The target is the bacterial small ribosomal subunit protein uS15.

Target sequence: MPYTGSKQEAIETLQNHEFDTGSTEVQIGVLTTRIVHLTEHLREHKHDHHSRRGLLKLVGKRGSLLRYLREKNPDRYSQVVTTLELRR

Starting binder sequence: DREEEEEFAEELAEFARELIQEVAEEIEELESEDALLELIERIEIAKELIRDEIEEFKAENDEEKVKLFVKLLPELDKLVEKLEEKIEENND

Predicted structure:
């Protein structure tokens, strides 16, 4: 069952980690928020070509940042992935 | 418009092929359910975008692009099945 709480709370936790200002984790959190909103938008506006292109770019960028984080800090990668998925 | 649509189609096909490669390389080493679910999320987004592209190319009567994208869907479905089986194996 998907968690009914707010994805926003989990993402804000990542963003409020003062020791990681401007970090890869913060960017992943911001991208996740944008991906969620854009995915919901496209359910009702499937023929919005600009939004579809935007969604693909955001998902690709987040995947690259996650891969980079996995290579540089596997423990932080695991924490970030777990945090992002707890709300689903 | 047409050049942008063709650029997007190429980007989407490449994105899907990269997902297929990533799953092939990582599925045996990924033990985290959350990491497996993140891969599934990316695959499902790609499938939805591919279905939209198929509709667009059908409307343009571009049968070669339709065939290209239609072939990707079963491959992505198999990836999701493999990832879901991995999640169940890890839970058992």
């Amino acid at each position: 069952m998907p968690y009914t709480g707010s994805k926003q709370e989990a993402i804000e936790t990542l963003q409020n980690h003062e020791f990681d200002t401007g970090s890869t984790e913060v960017q992943i959190g911001v991208l996740t928020t944008r991906i969620v909103h854009l995915t919901e938008h496209l359910r009702e506006h499937k023929h919005d070509h600009h939004s579809r292109r935007g969604l693909l770019k955001l998902v690709g960028k987040r995947g690259s940042l996650l891969r980079y984080l996995r290579e540089k800090n596997p423990d932080r990668y695991s924490q970030v992935v777990t945090t992002l998925e707890l709300r689903r | 418009d047409r050049e942008e649509e063709e650029e997007f189609a190429e980007e989407l096909a490449e994105f899907a092929r990269e997902l297929i490669q990533e799953v092939a390389e990582e599925i045996e080493e990924l033990e985290s359910e959350d990491a497996l679910l993140e891969l599934i999320e990316r695959i499902e987004i790609a499938k939805e975008l591919i279905r939209d592209e198929i509709e667009e190319f059908k409307a343009e009567n571009d049968e070669e692009k339709v065939k290209l994208f239609v072939k990707l869907l079963p491959e992505l479905d198999k990836l999701v099945e493999k990832l879901e089986e991995k999640i169940e194996e890890n839970n058992d």

Every structure and every effect on binding described here comes from a computer model's assessment of the interface, not from measurement.

## Mutant 1: I45L

Should we expect I45L to boost binding?

Prediction: No, expect little change. The binder's Ile45, in helix 2, rests against the target's Leu55 and Val59, and leucine keeps both contacts. The two side chains are equally large and nonpolar, which probably explains the tolerance. Elsewhere, small gains and losses appear to cancel, and the starting design remains the current lead.

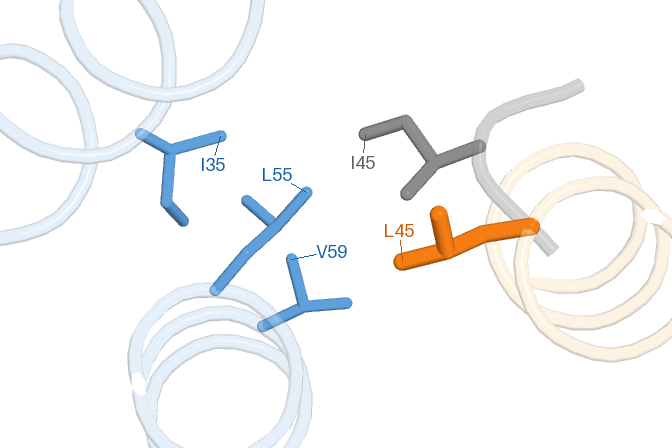
The I45L swap beside the target's Ile35, Leu55 and Val59, with the old side chain in gray, the new one in orange and target residues in blue. Only one of the repeated predictions is pictured each time, with dashes for its possible hydrogen bonds; the description keeps to bonds found in a majority of the models.

## Mutant 2: F15R+E22S

Does F15R+E22S sacrifice binding strength?

Prediction: Yes, a great deal. In helix 1, the binder's Phe15 covers the target's Leu56, Val59 and Gly60, while its Glu22 only grazes the target's Arg67. The mutant cannot be placed reliably on the target. Putting a charge on a nonpolar patch is a plausible cause, though the serine may contribute.

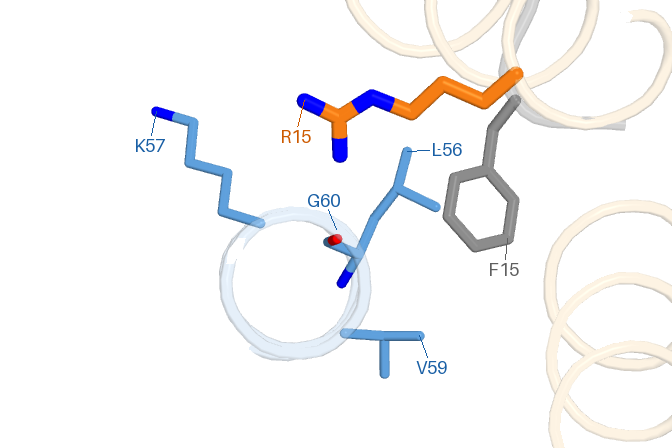
F15R laid onto the earlier design's pose, with the target's Leu56, Lys57, Val59 and Gly60.

## Mutant 3: L12Y+E38W

Does L12Y+E38W lose or gain affinity relative to the current lead?

Prediction: It loses heavily. The binder's Leu12, in helix 1, touches the target's Leu56, and its Glu38, in helix 2, lies against the target's Leu66. With large rings at both positions, the model finds no dependable arrangement. Either ring might crowd the interface.

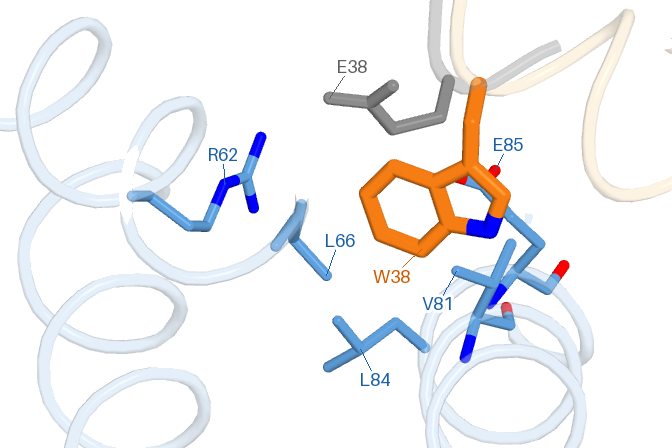
E38W laid onto the earlier design's pose, with the target's Arg62, Leu66, Val81, Leu84 and Glu85.

## Mutant 4: L12I+E38Y

Would the binder hold the target more firmly with L12I+E38Y?

Prediction: No, far less firmly. The same contacts with the target's Leu56 and Leu66 are at stake, and again the binding geometry is uncertain. Isoleucine keeps leucine's size but branches closer to the backbone, while tyrosine replaces a flexible acid with a rigid ring. The ring is the bigger change, but this pair cannot assign blame.

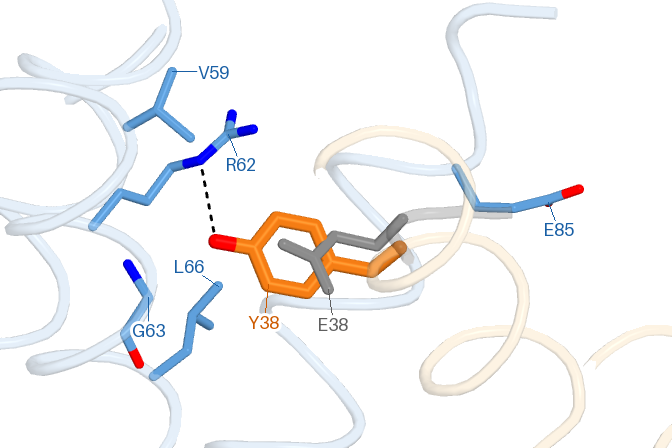
E38Y with the target's Val59, Arg62, Gly63, Leu66 and Glu85.

## Mutant 5: A35V+E38K

Should A35V+E38K be considered a downgrade from the current lead?

Prediction: Yes, a downgrade. The binder's Ala35, in helix 2, brushes the target's Tyr77 and Val81, and valine adds bulk there. Lysine reverses the charge at binder position 38, near the target's Arg62. Repulsion is possible, but the modelled placement is too unsure to establish new contacts.

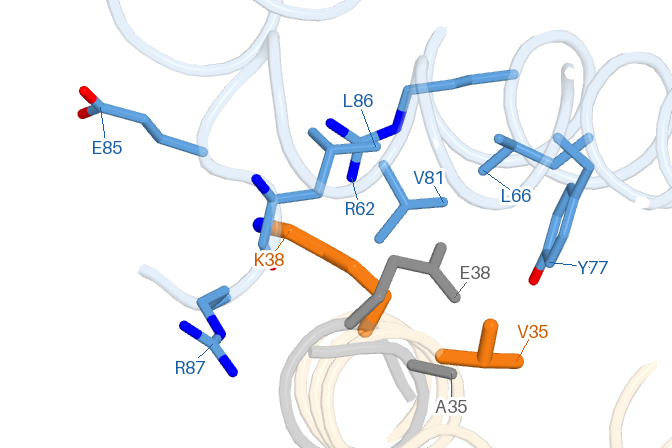
A35V+E38K with target residues including Arg62, Leu66, Tyr77, Val81 and Glu85.

## Mutant 6: F8Y

Should we expect F8Y to boost binding?

Prediction: No, expect about the same binding. The binder's Phe8, in helix 1, lies against the target's Arg52, Arg53 and Leu56, as does the tyrosine replacing it. The ring seems to do the work, with the added hydroxyl making little difference. The current lead stands.

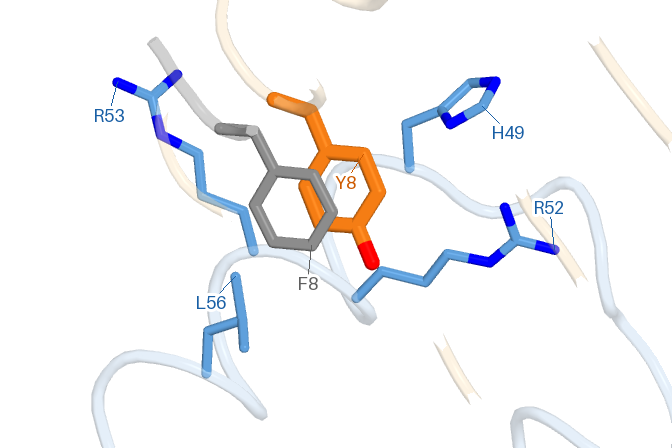
F8Y with the target's His49, Arg52, Arg53 and Leu56.

## Mutant 7: E11M+E22G

Does E11M+E22G sacrifice binding strength?

Prediction: Yes, severely. The binder's Glu11, in helix 1, forms a salt bridge with the target's Arg53, which methionine cannot do. Glycine removes the binder's acid near the target's Arg67 and tends to loosen helices. No trustworthy complex emerges, and either swap could be responsible.

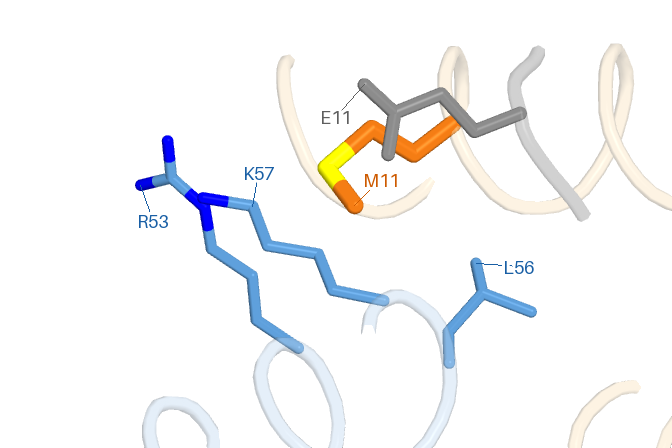
E11M with the target's Arg53, Leu56 and Lys57.

## Mutant 8: E22K

Does E22K lose or gain affinity relative to the current lead?

Prediction: It loses affinity. The binder's Glu22 makes only glancing contact with the target's Arg67, but lysine puts a positive charge close to that arginine. Farther away, the binder's Asp52 loses its packing and salt bridge with the target's Arg52. This lone swap suggests that charge matters even where contact is light.

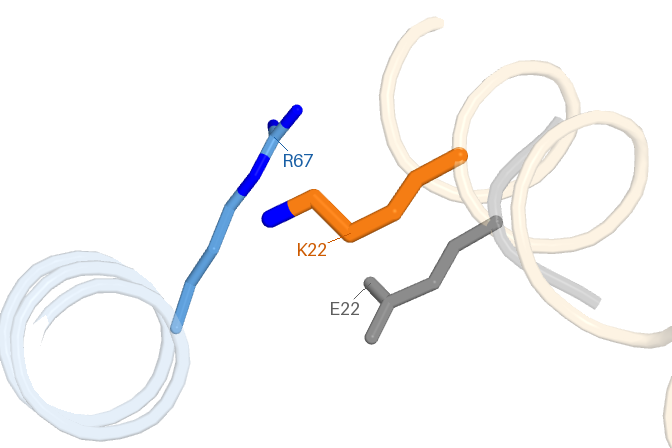
E22K with the target's Arg67.

## Mutant 9: E56D

Would the binder hold the target more firmly with E56D?

Prediction: Yes, more firmly. The binder's Glu56, in helix 2, hydrogen-bonds to the target's His47 and His49, packs against His49 and forms a salt bridge with Arg52. Aspartate keeps all but the His47 bond, while the binder's Asp52 loses its own bridge to the target's Arg52.

These contacts do not explain the gain, although a shorter acid may have less flexibility to give up on binding. E56D is carried forward as the current lead.

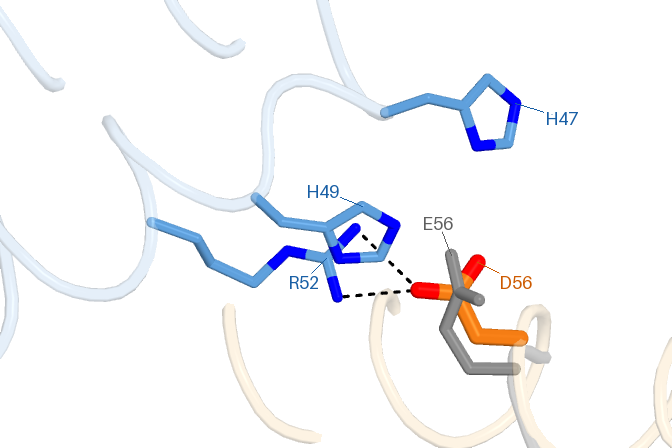
E56D with the target's His47, His49 and Arg52.

## Mutant 10: L12F+A35I

Should L12F+A35I be considered a downgrade from the current lead?

Prediction: Yes, a steep one. In the current lead, the binder's Leu12 meets the target's Leu56 and its Ala35 meets the target's Tyr77. Both swaps stay nonpolar but add volume, and the model cannot settle on a complex. One or both sites may lack the room.

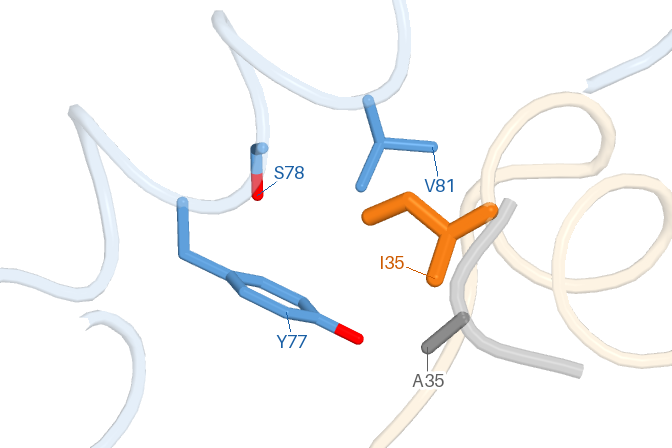
A35I with the target's Tyr77, Ser78 and Val81.

## Mutant 11: F15Y+E22F

Should we expect F15Y+E22F to boost binding?

Prediction: No, expect a sharp decline. The binder's Phe15 sits on the target's Leu56 and Val59, and its Glu22 now forms a salt bridge with the target's Arg67. The swaps bring a hydroxyl to the nonpolar patch and remove the bridging acid. Both are plausible costs, but the mutant's position is too doubtful to confirm either.

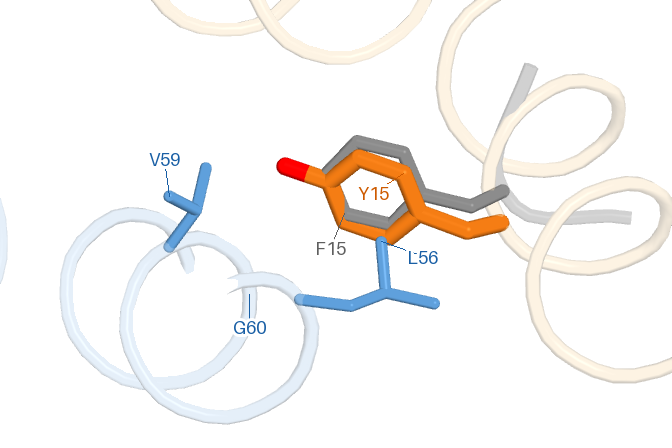
F15Y with the target's Leu56, Val59 and Gly60.

## Mutant 12: L37I+L49P

Does L37I+L49P sacrifice binding strength?

Prediction: Yes, by a wide margin. In helix 2, binder position 37 trades contact with the target's Glu85 for Arg87. The binder's Leu49 touches the target's Arg52 and Leu56, whereas proline reaches only Arg52. The binder's Phe8 and Leu12 also let go of the target's Leu56, and new contacts with the target's His49 and Lys46 do not compensate. Proline disrupts helical hydrogen bonding, making it the likelier cause.

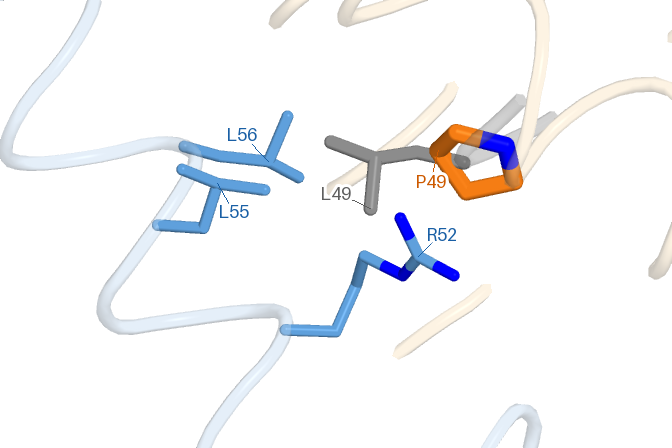
L49P with the target's Arg52, Leu55 and Leu56.

## Mutant 13: L37D+D52L

Does L37D+D52L lose or gain affinity relative to the current lead?

Prediction: It gains affinity. The binder's Leu37 packs against the target's Glu85, while aspartate there only skims the target's Leu86, Arg87 and Arg88. Farther along helix 2, the binder's Asp52 touches the target's Arg52 without a salt bridge, and leucine contacts both Arg52 and Lys46.

Lysine and arginine have long carbon stems that can suit a leucine, and the new acid may suit the target's basic tail. Neither swap can be credited alone. Both join E56D in the current lead.

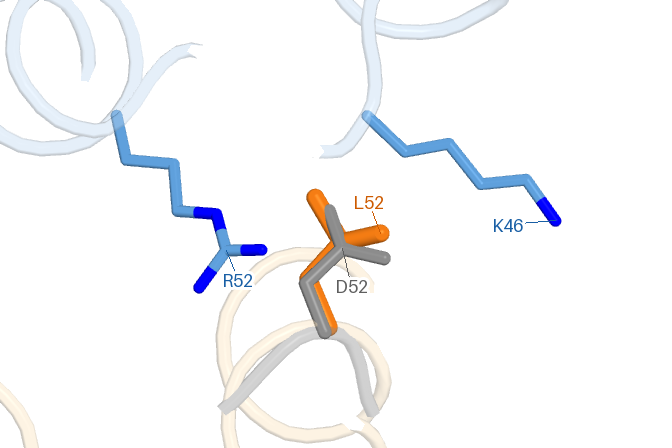
D52L with the target's Lys46 and Arg52.

## Mutant 14: E22D+E53Y

Would the binder hold the target more firmly with E22D+E53Y?

Prediction: No, less firmly. Aspartate at binder position 22 keeps the salt bridge to the target's Arg67. In helix 2, tyrosine gives up the bridge between the binder's Glu53 and the target's Arg52, and hardly engages the target. Helix 1 gains some contacts, but its Phe8 and Leu12 leave the target's Leu56. The lost bridge and altered packing point, tentatively, to E53Y.

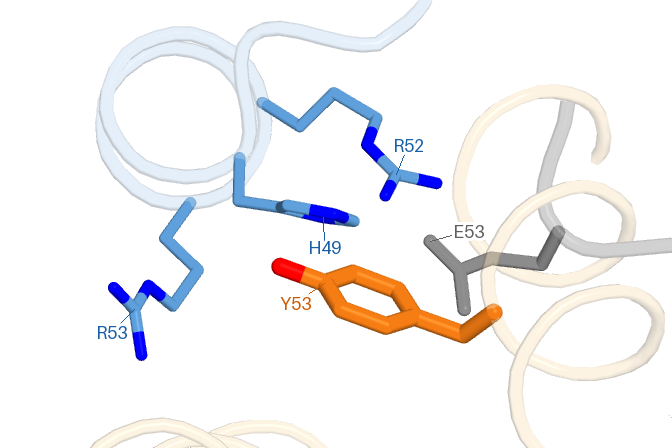
E53Y with the target's His49, Arg52 and Arg53.

## Mutant 15: E38F+E41K

Should E38F+E41K be considered a downgrade from the current lead?

Prediction: Yes, a downgrade. Phenylalanine at binder position 38 extends the contact from the target's Leu66 to Arg62, Val81 and Leu84, with a backbone hydrogen bond to Glu85. Nearby in helix 2, the binder's Glu41 bridges to the target's Arg62, whereas lysine pairs with Glu85.

Meanwhile, the binder's Glu11, Asp34 and Ala35 lose their contacts with the target's Arg53, Val81 and Tyr77, respectively. Richer local packing may come at the expense of the overall fit.

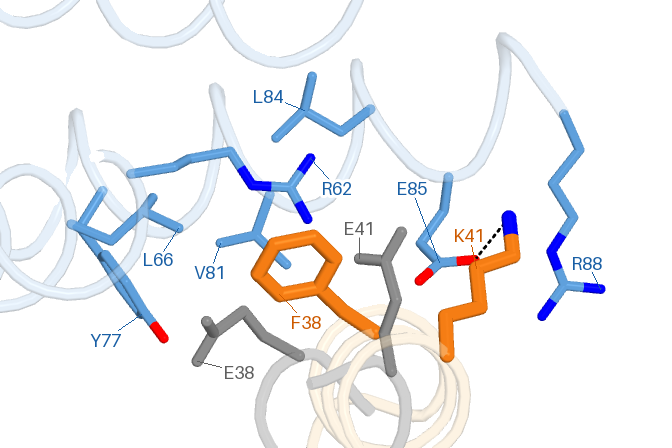
E38F+E41K with target residues including Arg62, Leu66, Val81, Leu84 and Glu85.

## Mutant 16: E38N+I45L

Should we expect E38N+I45L to boost binding?

Prediction: No, expect a large decline. Asparagine at binder position 38 keeps only a faint touch on the target's Leu66. Leucine at 45 retains the target's Val59 but loses Leu55, and the binder's Arg42 leaves Val59. New salt bridges to the target's Arg87 and Lys46 do not make up for this. Since I45L alone is neutral in the starting design, the shorter, uncharged asparagine is the stronger suspect.

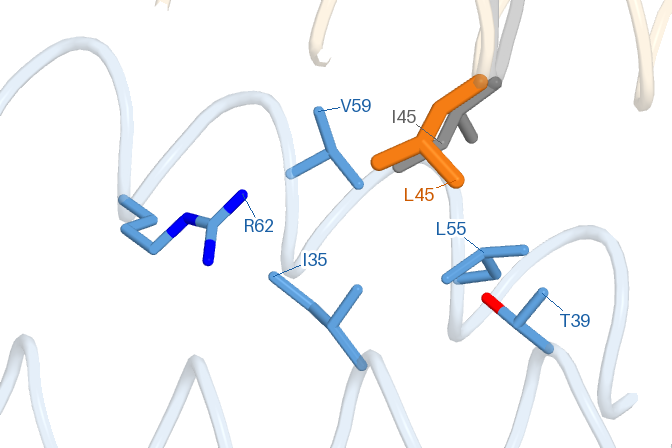
I45L with the target's Ile35, Thr39, Leu55, Val59 and Arg62.

## Mutant 17: A35V

Does A35V sacrifice binding strength?

Prediction: No, strength is about preserved. Valine keeps the contact that the binder's Ala35 makes with the target's Tyr77 and adds one with Arg70. The binder's Glu33 and Asp37 also bridge to the target's Arg87, yet there is no clear gain, so the current lead stays. This tolerance suggests that E38K is the costlier swap in mutant 5, though the backgrounds differ.

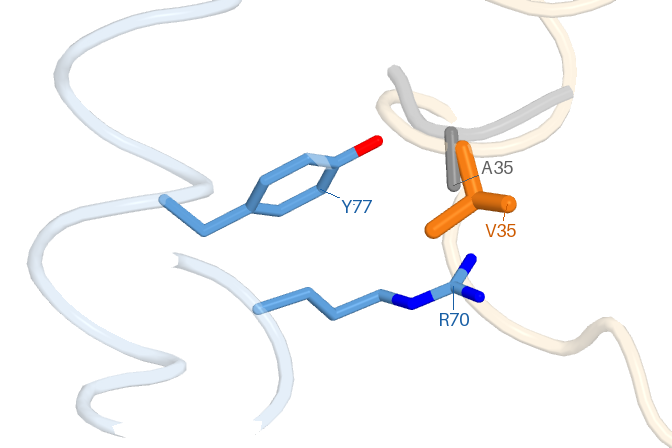
A35V with the target's Arg70 and Tyr77.

## Mutant 18: E4D+E7D

Does E4D+E7D lose or gain affinity relative to the current lead?

Prediction: Neither, to any clear degree. Early in helix 1, the binder's Glu4 hydrogen-bonds to the target's Arg53 through the backbone, and its Glu7 just brushes that arginine. The aspartates do the same, presumably because neither contact depends much on side-chain length. The swaps are not kept.

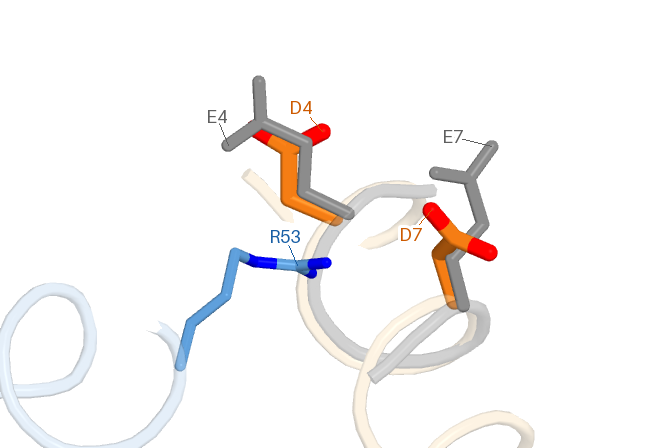
E4D+E7D with the target's Arg53.

## Mutant 19: D34A+I43T

Would the binder hold the target more firmly with D34A+I43T?

Prediction: Yes, more firmly. The binder's Asp34, in helix 2, touches the target's Val81 and hydrogen-bonds to Thr82, and alanine keeps only the Val81 contact. Binder position 43 has no stable contact with the target as either isoleucine or threonine. The binder's Phe15 regains the target's Gly60, and its Ala35 trades packing on the target's Tyr77 for a backbone hydrogen bond to it.

A small nonpolar residue may sit better against valine than an acid does, but an indirect effect of I43T cannot be excluded. Both swaps are carried forward.

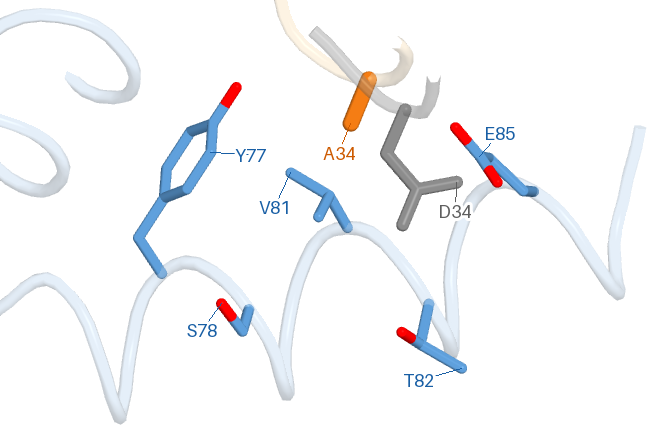
D34A with the target's Tyr77, Ser78, Val81, Thr82 and Glu85.

## What this target wants

The best design overall carries D34A+L37D+I43T+D52L+E56D and is predicted to bind far better than the starting design, with a confidently modelled interface.

Final binder sequence: DREEEEEFAEELAEFARELIQEVAEEIEELESEAALDELIERTEIAKELIRLEIEDFKAENDEEKVKLFVKLLPELDKLVEKLEEKIEENND

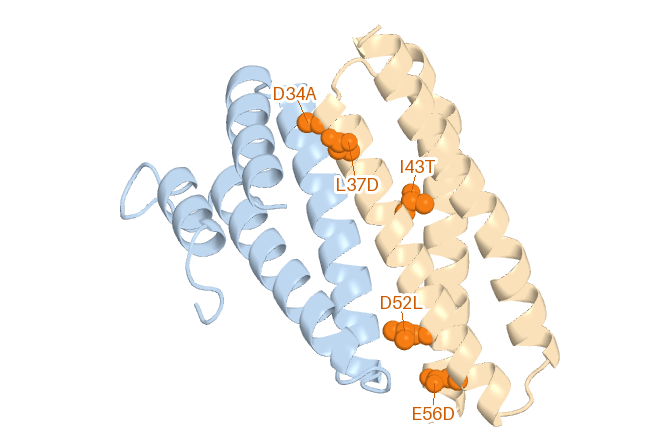
The final complex, with the target in pale blue, the binder in pale orange and the side chains that differ from the start as orange spheres.

The predictions favor a nonpolar center over the target's Leu55, Leu56, Val59 and Gly60, supplied by the binder's Phe8, Leu12, Phe15, Ile45 and Leu49. Tyrosine is tolerated at binder position 8, as is leucine alone at 45. Every mutant altering 12, 15 or 49 fares much worse, though each carries a second swap.

Around that center, they favor acids facing the target's arginines. The binder's Glu22 and Glu26 pair with Arg67, Glu26 also with Arg70, Glu41 with Arg62, and Glu53 and Asp56 with Arg52. The shorter acid at binder position 56 is the only improvement traced to a single swap. The binder's Glu38, against the target's Leu66, also looks worth keeping, since every pair of swaps replacing it lowers predicted binding.

At the edges, the favored design has the binder's Leu52 against the target's Lys46 and Arg52, its Ala34 on the target's Val81, and a small residue at 35 beside the target's Tyr77. Its Asp37 and Thr43 arrive with other swaps, so their individual worth is unknown, and Asp37 ends up near the like charge of the target's Glu85.

The predictions argue against placing lysine opposite the target's Arg67 and, less directly, against proline within helix 2, large rings at binder positions 12 and 38, and swaps that pull the binder off the target's Leu56. Extra contacts are not enough in themselves: several mutants gain them with no improvement in predicted binding.